Q: The target is the FAD-binding PCMH-type domain of UDP-N-acetylenolpyruvoylglucosamine reductase from Methylorubrum extorquens, and the binder is a nanobody. Each chain is numbered sequentially.
Target sequence: RVGGPAQVLFSPADEADLSAFLAALDPSVPVTVIGLGSNLIVRDGGIPGVTIRLGGKAFGSVEIDGETIRSGTAVPDMRLAKAAAEASLDGLAFFRGIPGSVGGALRMNAGAHGGETTDVLVEVRGIDRKGEVHRFTHAEMGFRYRHSSAPDDVIFTGATFRGRPGDREAIEAEMERVTAAREAAQPI
Starting binder sequence: QVQLVESGGGLVQAGGSLRLSCAASGRTFSISDMGWFRQAPGKEREFVAAIILLKGTTYYADSVKGRFTISRDNAKNTVYLQMNSLKPEDTAVYYCAAEDDALGEDDGGNEMHYWGQGTQVTVSS

Computed backbone of the complex, before any changes:
Amino acid sequence: RVGGPAQVLFSPADEADLSAFLAALDPSVPVTVIGLGSNLIVRDGGIPGVTIRLGGKAFGSVEIDGETIRSGTAVPDMRLAKAAAEASLDGLAFFRGIPGSVGGALRMNAGAHGGETTDVLVEVRGIDRKGEVHRFTHAEMGFRYRHSSAPDDVIFTGATFRGRPGDREAIEAEMERVTAAREAAQPI
Amino acid sequence: QVQLVESGGGLVQAGGSLRLSCAASGRTFSISDMGWFRQAPGKEREFVAAIILLKGTTYYADSVKGRFTISRDNAKNTVYLQMNSLKPEDTAVYYCAAEDDALGEDDGGNEMHYWGQGTQVTVSS
Repeated sequence: RVGGPAQVLFSPADEADLSAFLAALDPSVPVTVIGLGSNLIVRDGGIPGVTIRLGGKAFGSVEIDGETIRSGTAVPDMRLAKAAAEASLDGLAFFRGIPGSVGGALRMNAGAHGGETTDVLVEVRGIDRKGEVHRFTHAEMGFRYRHSSAPDDVIFTGATFRGRPGDREAIEAEMERVTAAREAAQPI
Repeated sequence: QVQLVESGGGLVQAGGSLRLSCAASGRTFSISDMGWFRQAPGKEREFVAAIILLKGTTYYADSVKGRFTISRDNAKNTVYLQMNSLKPEDTAVYYCAAEDDALGEDDGGNEMHYWGQGTQVTVSS
């Protein structure tokens, strides 16, 4: 832990732990959510608030069942794309071109290389400031251009995607094309 | 290293039509989305329309849906905004914008990577 003025860092073990914490937390307290890849917090002013770090097995796992992909929201988008490709599920290679994690992609209807989150999403699970679990259907997410309509104060914890069964080699080739296009356009 | 050049703005009476064009030039091979934003005096810039170039999906702000149509020229890196049934409230500088797959998403997702200089549309009553 870094030193400095008091700031609460909370790393929930699972959804039940997160739900109980939020139910007990004064709703006026500001909450900032970070994922596994952003575990460094610069603490400068000691402003009261809670930082929630989503990670571990409960929020950083990908499970595949047939065409269905269940992902925690702390999973990096690149890892989601790789997991789908390894399972021969087409349609998610574009996530290789999106920096950040699944939770951010859900907020922004993130897209790259002709794909968008709305193309493959089935549903999103989250927990509100009262600690209540919510499930948002694809329609309830209200995806627009680089936008979703889900309430800002709900913390997304998981998402279900659907891929299309396909040829693994072709899917991996598309992953390579996305990677190569990104590298070719980078500065010197 | 992408330049966006808008054209087609001007003065039109309410109920009239205009067609804006935006030509993209430079290193355009990784441009994934193009769109239109507008800014009226004293207001924040607002989203108008966008198109996902590879799949043709279009998006519109509620205030223009049914009146404006975004389209593209498949042979060129050019998008158009057909504006019908124009209202005085549509008066603004219209900006073309583009997203580049090679440049990762910015903080918040509210900023397109490239912007044109803008073209004035004025709708008189």
Structures and the direction of every binding change here are computational predictions, unconfirmed by measurement. First, the double mutant L54Y plus Y59M, both in CDR2. In the parent sequence, L54 packs against target H113 and G114, while Y59 hydrogen-bonds to target E116 and packs on E116, R144 and Y145. Is the pair likely to strengthen binding?

A: No, it probably weakens it a great deal, so the parent sequence stays. The model no longer places either new side chain reliably. M59 cannot form the hydrogen bond that Y59 made, which may contribute, but the two mutations aren't separated.

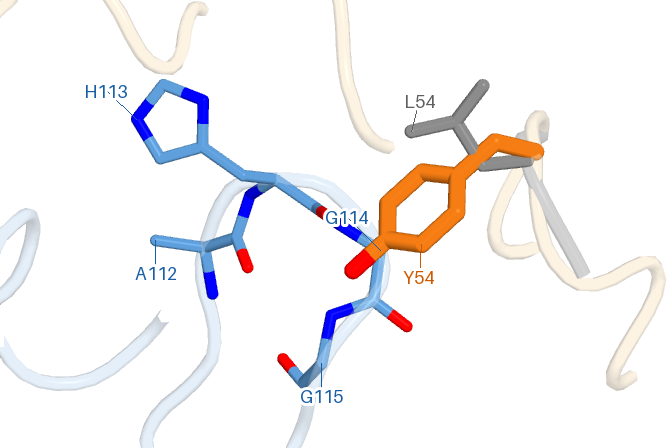
Close-up of L54Y, with the old side chain in gray, the new one in orange and target residues A112, H113, G114 and G115 in blue. Only one of the repeated predictions is pictured each time, with dashes for its possible hydrogen bonds; only those that persist from model to model count as bonds in the text.

Q: Say we engineered T57N and M112V into the binder. T57, in CDR2, has no steady target contact; M112, in CDR3, packs on target Y145. Gain, loss, or no real change in binding?

A: A large loss is predicted, and the parent sequence is kept. Again there is no trustworthy placement for the new residues. Valine is smaller than methionine and may cover Y145 less well, though T57N could share the blame.

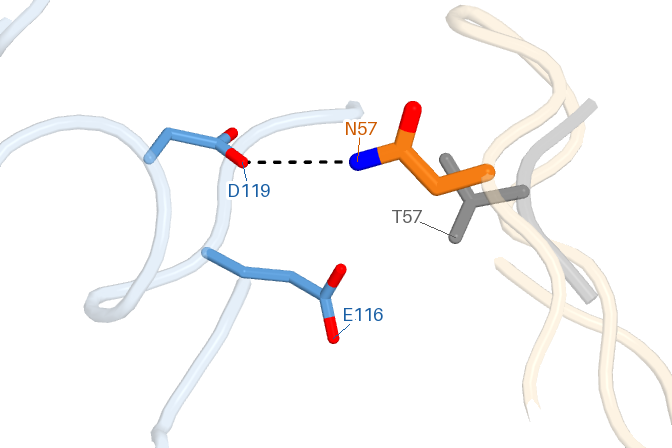
Close-up of T57N, with target residues E116 and D119.

Q: Next is E105D in CDR3. E105 only grazes target P99, A110, G111 and R146. Is this binder improved by E105D?

A: It appears not; the prediction is essentially unchanged, and the mutation isn't carried forward. D105 keeps the negative charge on a shorter side chain and lightly touches only P99. Contacts this weak probably had little to lose.

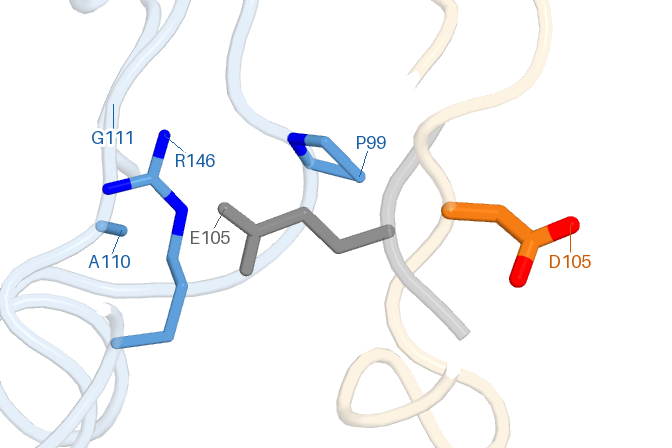
Close-up of E105D, with target residues P99, A110, G111 and R146.

Q: Now two neighbours in CDR3, D101E and A102I. D101 packs on target A112 and H113 and hydrogen-bonds to H113, both to its backbone and to its side chain. A102 packs on target A185. Does the double mutant still hold onto the target as well as before?

A: No, it is expected to hold on less well, so the parent sequence stands. E101 still packs on H113 and keeps one hydrogen bond to it, but loses the one to its backbone and the packing on A112. I102 still packs on A185. The longer acid may suit this spot less well, but the pair was tested only together.

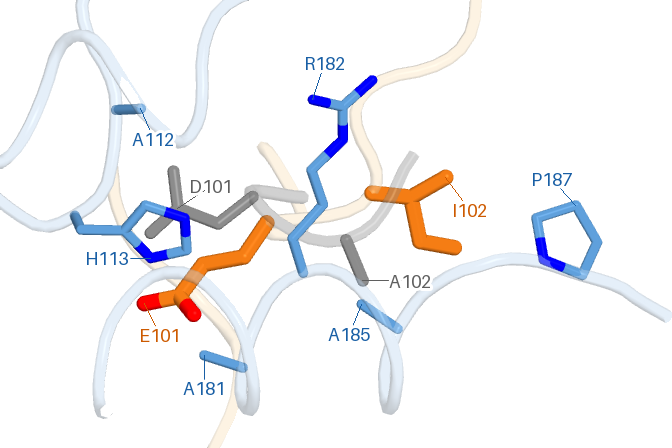
Close-up of D101E and A102I, with target residues A112, H113, A181, R182, A185 and P187.

Q: Two of those positions return in Y59N plus D101G. The parent has Y59 on target E116, R144 and Y145, and D101 on target A112 and H113. Is the effect on affinity positive, negative, or null?

A: Negative, and strongly so by prediction; neither mutation is kept. The model finds no dependable position for N59 or G101. Asparagine lacks tyrosine's aromatic ring, and glycine has no side chain to hydrogen-bond with, so either change could plausibly hurt.

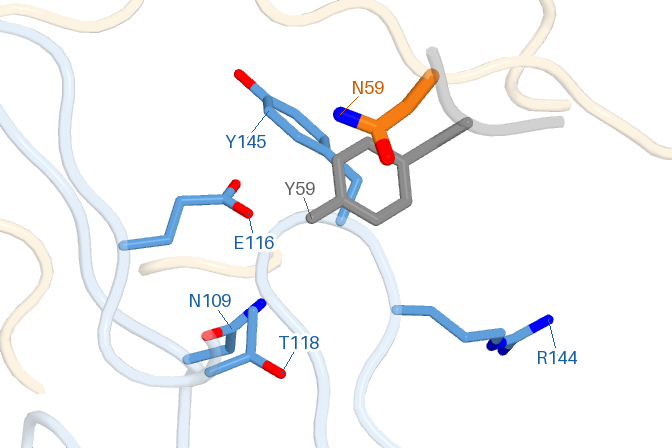
Close-up of Y59N, with target residues N109, E116, T118, R144 and Y145.

Q: Consider K55H in CDR2 with G108K in CDR3. K55 packs on target G114 and E116 and forms salt bridges with target E116 and D119. G108 just grazes target M108. Is this mutant likely to strengthen binding?

A: No, it probably weakens it severely, and the parent sequence remains. H55 packs on G114 alone, with both salt bridges gone, while K108 grazes M108 much as G108 did. Histidine is usually mostly uncharged at neutral pH, so K55H is the likelier culprit, though not a proven one.

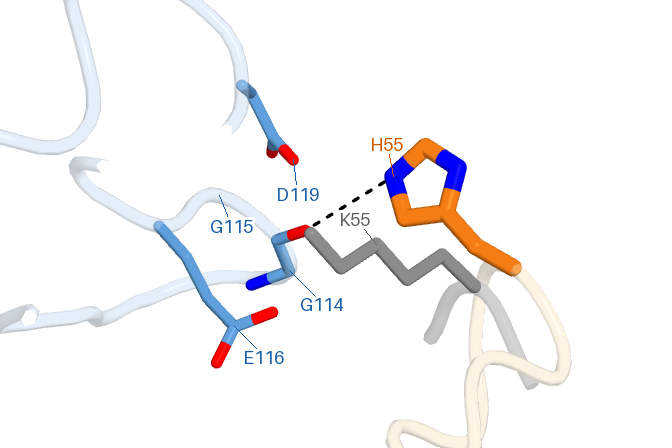
Close-up of K55H, with target residues G114, G115, E116 and D119.

Q: Say we engineered L54I alone. L54 packs on target H113 and G114. Gain, loss, or no real change?

A: No real change is predicted, so L54 stays. I54 still packs on G114 but not H113, and nearby K55 and D101 each give up a little packing. Leucine and isoleucine are similar in size and greasiness, which fits the flat result.

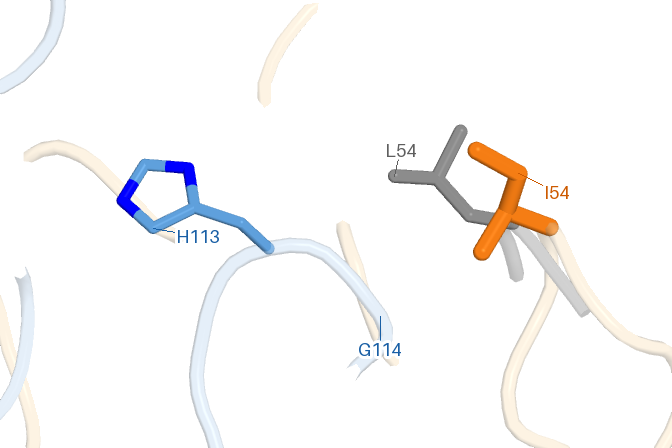
Close-up of L54I, with target residues H113 and G114.

Q: Is this binder improved by L54K together with E105D? L54 has the contacts just described, and E105 still only grazes target P99, A110, G111 and R146.

A: It appears so: binding is predicted to improve, and both mutations are carried into a new parent sequence. K54 packs on G114, and D105 grazes A110 and R146. Since E105D made no difference alone, L54K probably supplies the gain, but the listed contacts don't show how.

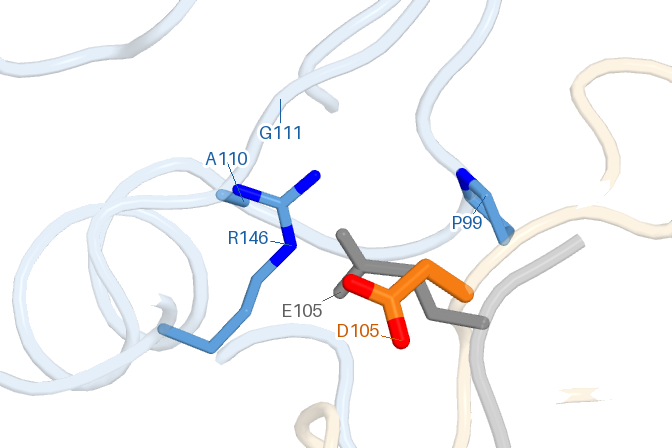
Close-up of E105D, with target residues P99, A110, G111 and R146.

Q: With K54 and D105 in place, take N110G in CDR3. N110 has no steady target contact. Does the N110G variant still hold onto the target as well as before?

A: Yes, just as well, according to the prediction, but no better, so N110 stays. G110 brushes target R146, and binder E99 gains a salt bridge with R146. That extra contact doesn't translate into a predicted gain, and the contacts don't say why.

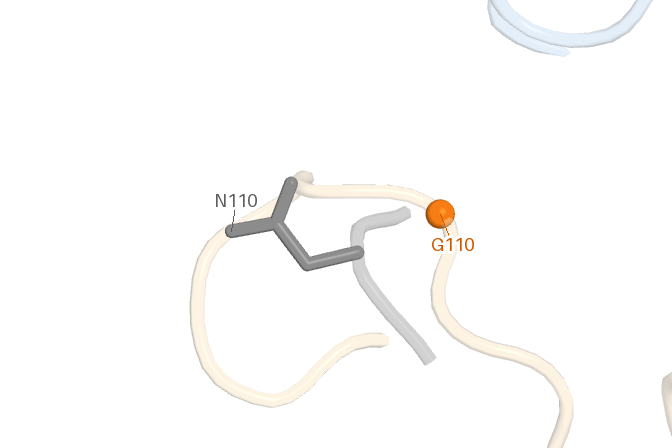
Close-up of N110G, where no target residue is close enough to be drawn.

Q: Back to position 55 with K55F. K55 packs on target G114 and E116 and has its salt bridges to E116 and D119. Is the effect on affinity positive, negative, or null?

A: Negative, with a large predicted loss; K55 is retained. F55 has no reliable placement. This is a single mutation, so the loss belongs to it: phenylalanine is bulky and uncharged, and cannot pair with the two acids.

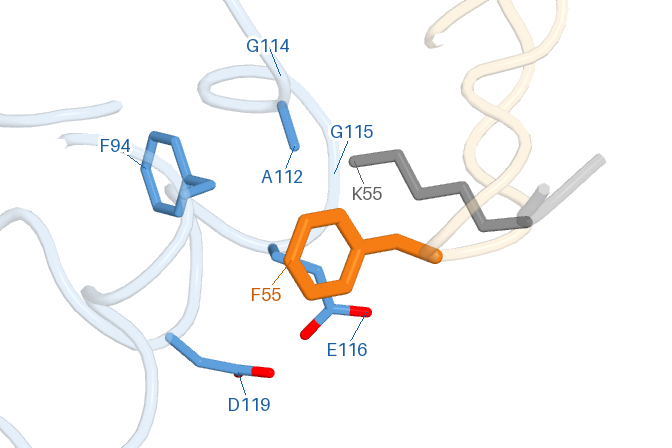
Close-up of K55F, with target residues F94, A112, G114, G115, E116 and D119.

Q: Is E99L, in CDR3, likely to strengthen binding? E99 lightly touches target Y145 in the parent.

A: No, it is probably neutral, and E99 stays. L99 lightly touches Y145 and R146, while binder N110 now packs on target M108. With so little contact at the start, swapping charge for grease probably has little to act on.

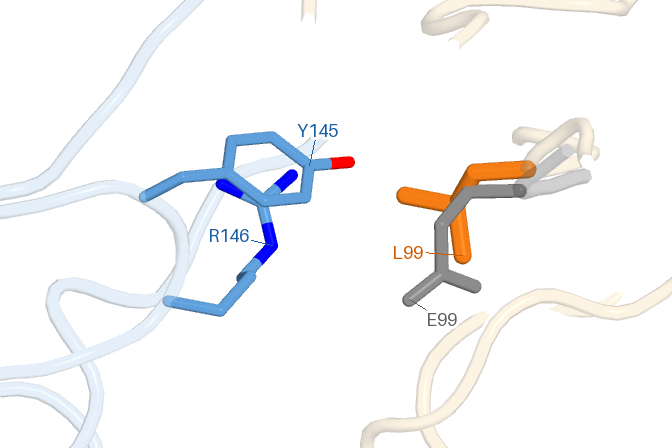
Close-up of E99L, with target residues Y145 and R146.

Q: Say we engineered K55R and D105L. K55 has the packing and salt bridges already described; D105 grazes target A110 and R146. Gain, loss, or no real change?

A: A loss is predicted, though not among the largest, and the parent sequence is unchanged. R55 keeps both salt bridges and adds a hydrogen bond to the backbone of G114, while L105 packs on A110. The contacts look healthy, so they don't explain the decline, nor which mutation causes it.

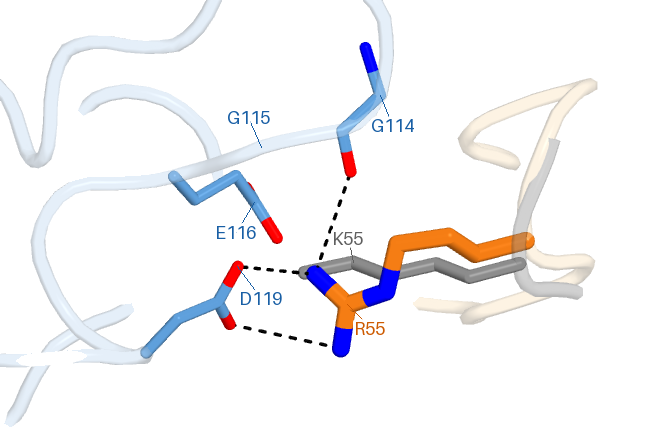
Close-up of K55R, with target residues G114, G115, E116 and D119.

Q: Is this binder improved by G104K in CDR3? The binder's G104 barely meets target G97 and P99.

A: It appears so; a clear gain is predicted, and K104 joins the parent sequence. K104 packs on target P99 and A112 and hydrogen-bonds to the backbone of G111. E99 also gains a salt bridge with target R146. A long polar side chain probably offers contacts glycine cannot, even with its positive charge near that of R146.

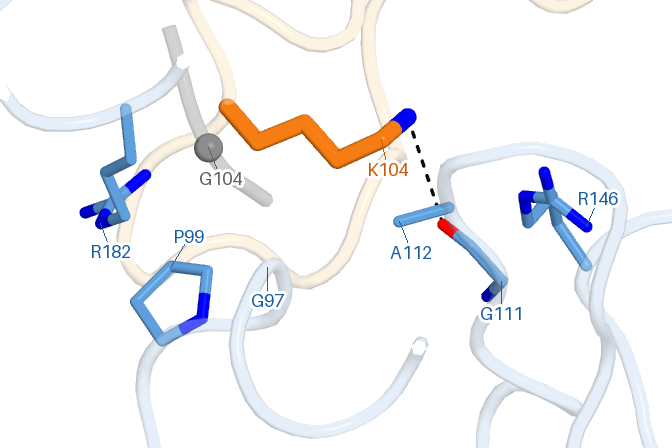
Close-up of G104K, with target residues G97, P99, G111, A112, R146 and R182.

Q: Now D33N in CDR1 with A50S in CDR2. D33 hydrogen-bonds to and packs on target Y145 and forms a salt bridge with target R146. A50 packs on Y145. Does this mutant still hold onto the target as well as before?

A: No, it is predicted to hold on much less well, and the parent sequence stays. N33 only grazes Y145 and R146, while S50 still packs on Y145. K55 and Y59 pick up hydrogen bonds, to the backbone of G114 and to N109, yet these don't rescue it. Losing the negative charge opposite R146 is a likely cause, though A50S was never tested alone.

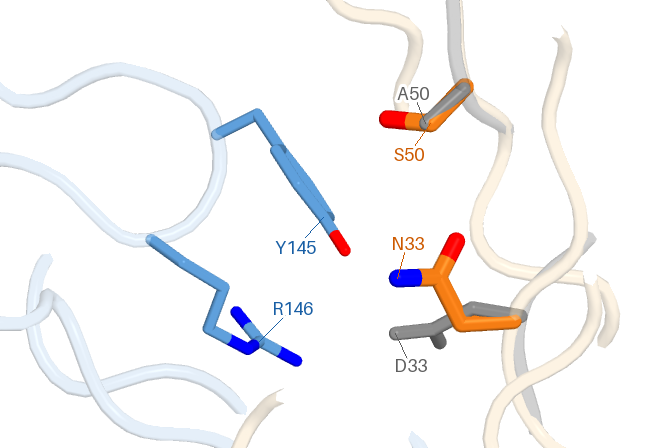
Close-up of D33N and A50S, with target residues Y145 and R146.

Q: Is the effect of K104L on affinity positive, negative, or null? K104 packs on target P99 and A112, hydrogen-bonds to the G111 backbone, and sits near the like-charged R146.

A: Negative, by prediction, so K104 is kept. L104 still packs on P99 but loses A112 and the hydrogen bond. Removing the like charge doesn't pay off, perhaps because leucine cannot replace that polar contact.

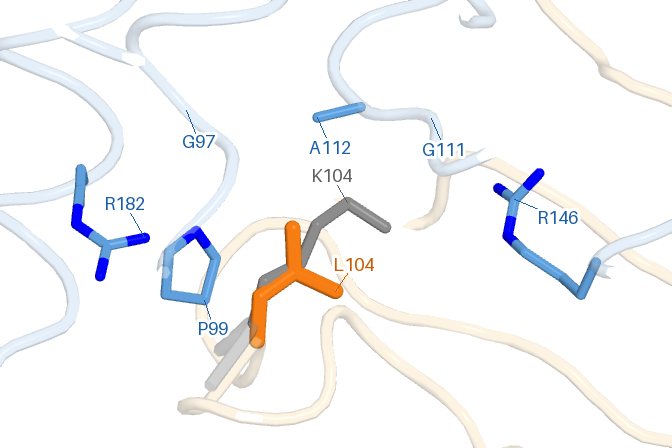
Close-up of K104L, with target residues G97, P99, G111, A112, R146 and R182.

Q: Is D33H plus K54N likely to strengthen binding? D33 has its contacts with target Y145 and R146, and K54 packs on target G114.

A: No, it probably weakens it greatly, and neither mutation is kept. H33 hydrogen-bonds to R146 but loses the salt bridge and Y145; N54 merely grazes H113 and G114. As with D33N, the acid facing R146 is gone, but K54N may contribute too.

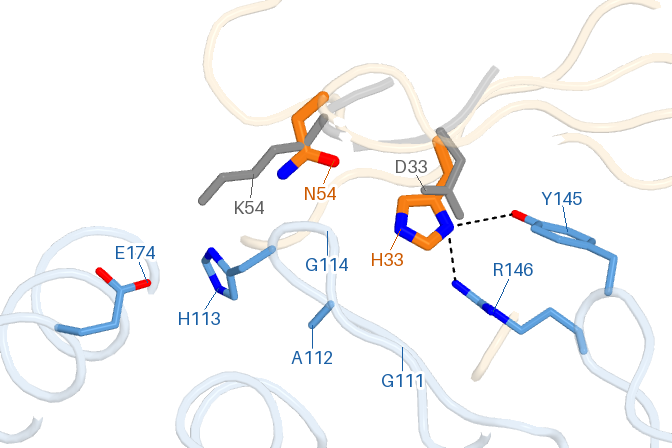
Close-up of D33H and K54N, with target residues G111, A112, H113, G114, Y145, R146 and E174.

Q: Last, say we engineered K104R and N110G. K104 has the contacts just given, and N110 now packs on target M108. Gain, loss, or no real change?

A: A gain is predicted, and both mutations are carried forward. R104 keeps K104's contacts and adds packing on target I98, still close to R146. G110 has no steady contact, and E99 loses its salt bridge. Arginine's larger polar head may explain the gain; N110G was neutral in an earlier parent, but its share here is untested.

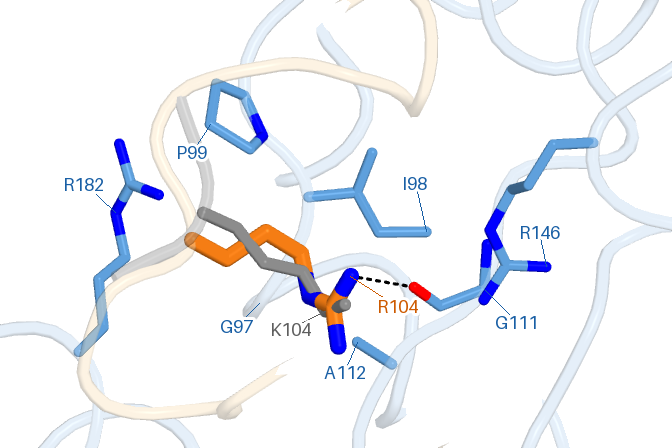
Close-up of K104R, with target residues G97, I98, P99, G111, A112, R146 and R182.

Q: Which design finishes as the overall best?

A: This last mutant, predicted to bind far better than the start. It carries L54K, G104R, E105D and N110G.
Final binder sequence: QVQLVESGGGLVQAGGSLRLSCAASGRTFSISDMGWFRQAPGKEREFVAAIILKKGTTYYADSVKGRFTISRDNAKNTVYLQMNSLKPEDTAVYYCAAEDDALRDDDGGGEMHYWGQGTQVTVSS

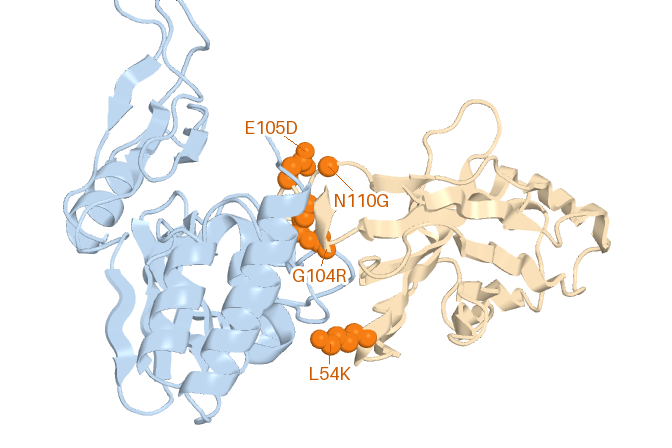
The whole final complex, target in pale blue and binder in pale orange, with the side chains that differ from the start as orange spheres.

Q: So what does this target want from a binder?

A: The predictions favor matching its charges. Position 55 wants a long, positive side chain for E116 and D119: phenylalanine fails alone, histidine fails in a pair, and arginine's verdict is clouded by D105L. Position 33 seems to want an acid facing R146, since both replacements fail, though each had a partner mutation. At 104, a long side chain that is both positive and polar is favored over glycine or leucine, with arginine probably best. At 54, lysine looks better than leucine or isoleucine.

Keep Y59 and D101 as they are; every mutant changing them fares worse, although always in pairs. M112 carries similar doubt. F47, A50 and I52 also pack around Y145, and D62 forms a salt bridge with R144, but these were left untested, apart from A50S in a pair. Positions 99 and 110 tolerate change, as does 105 when the acid is kept. Above all, avoid trading a charged or hydrogen-bonding contact for grease, or assuming that more contacts mean tighter predicted binding.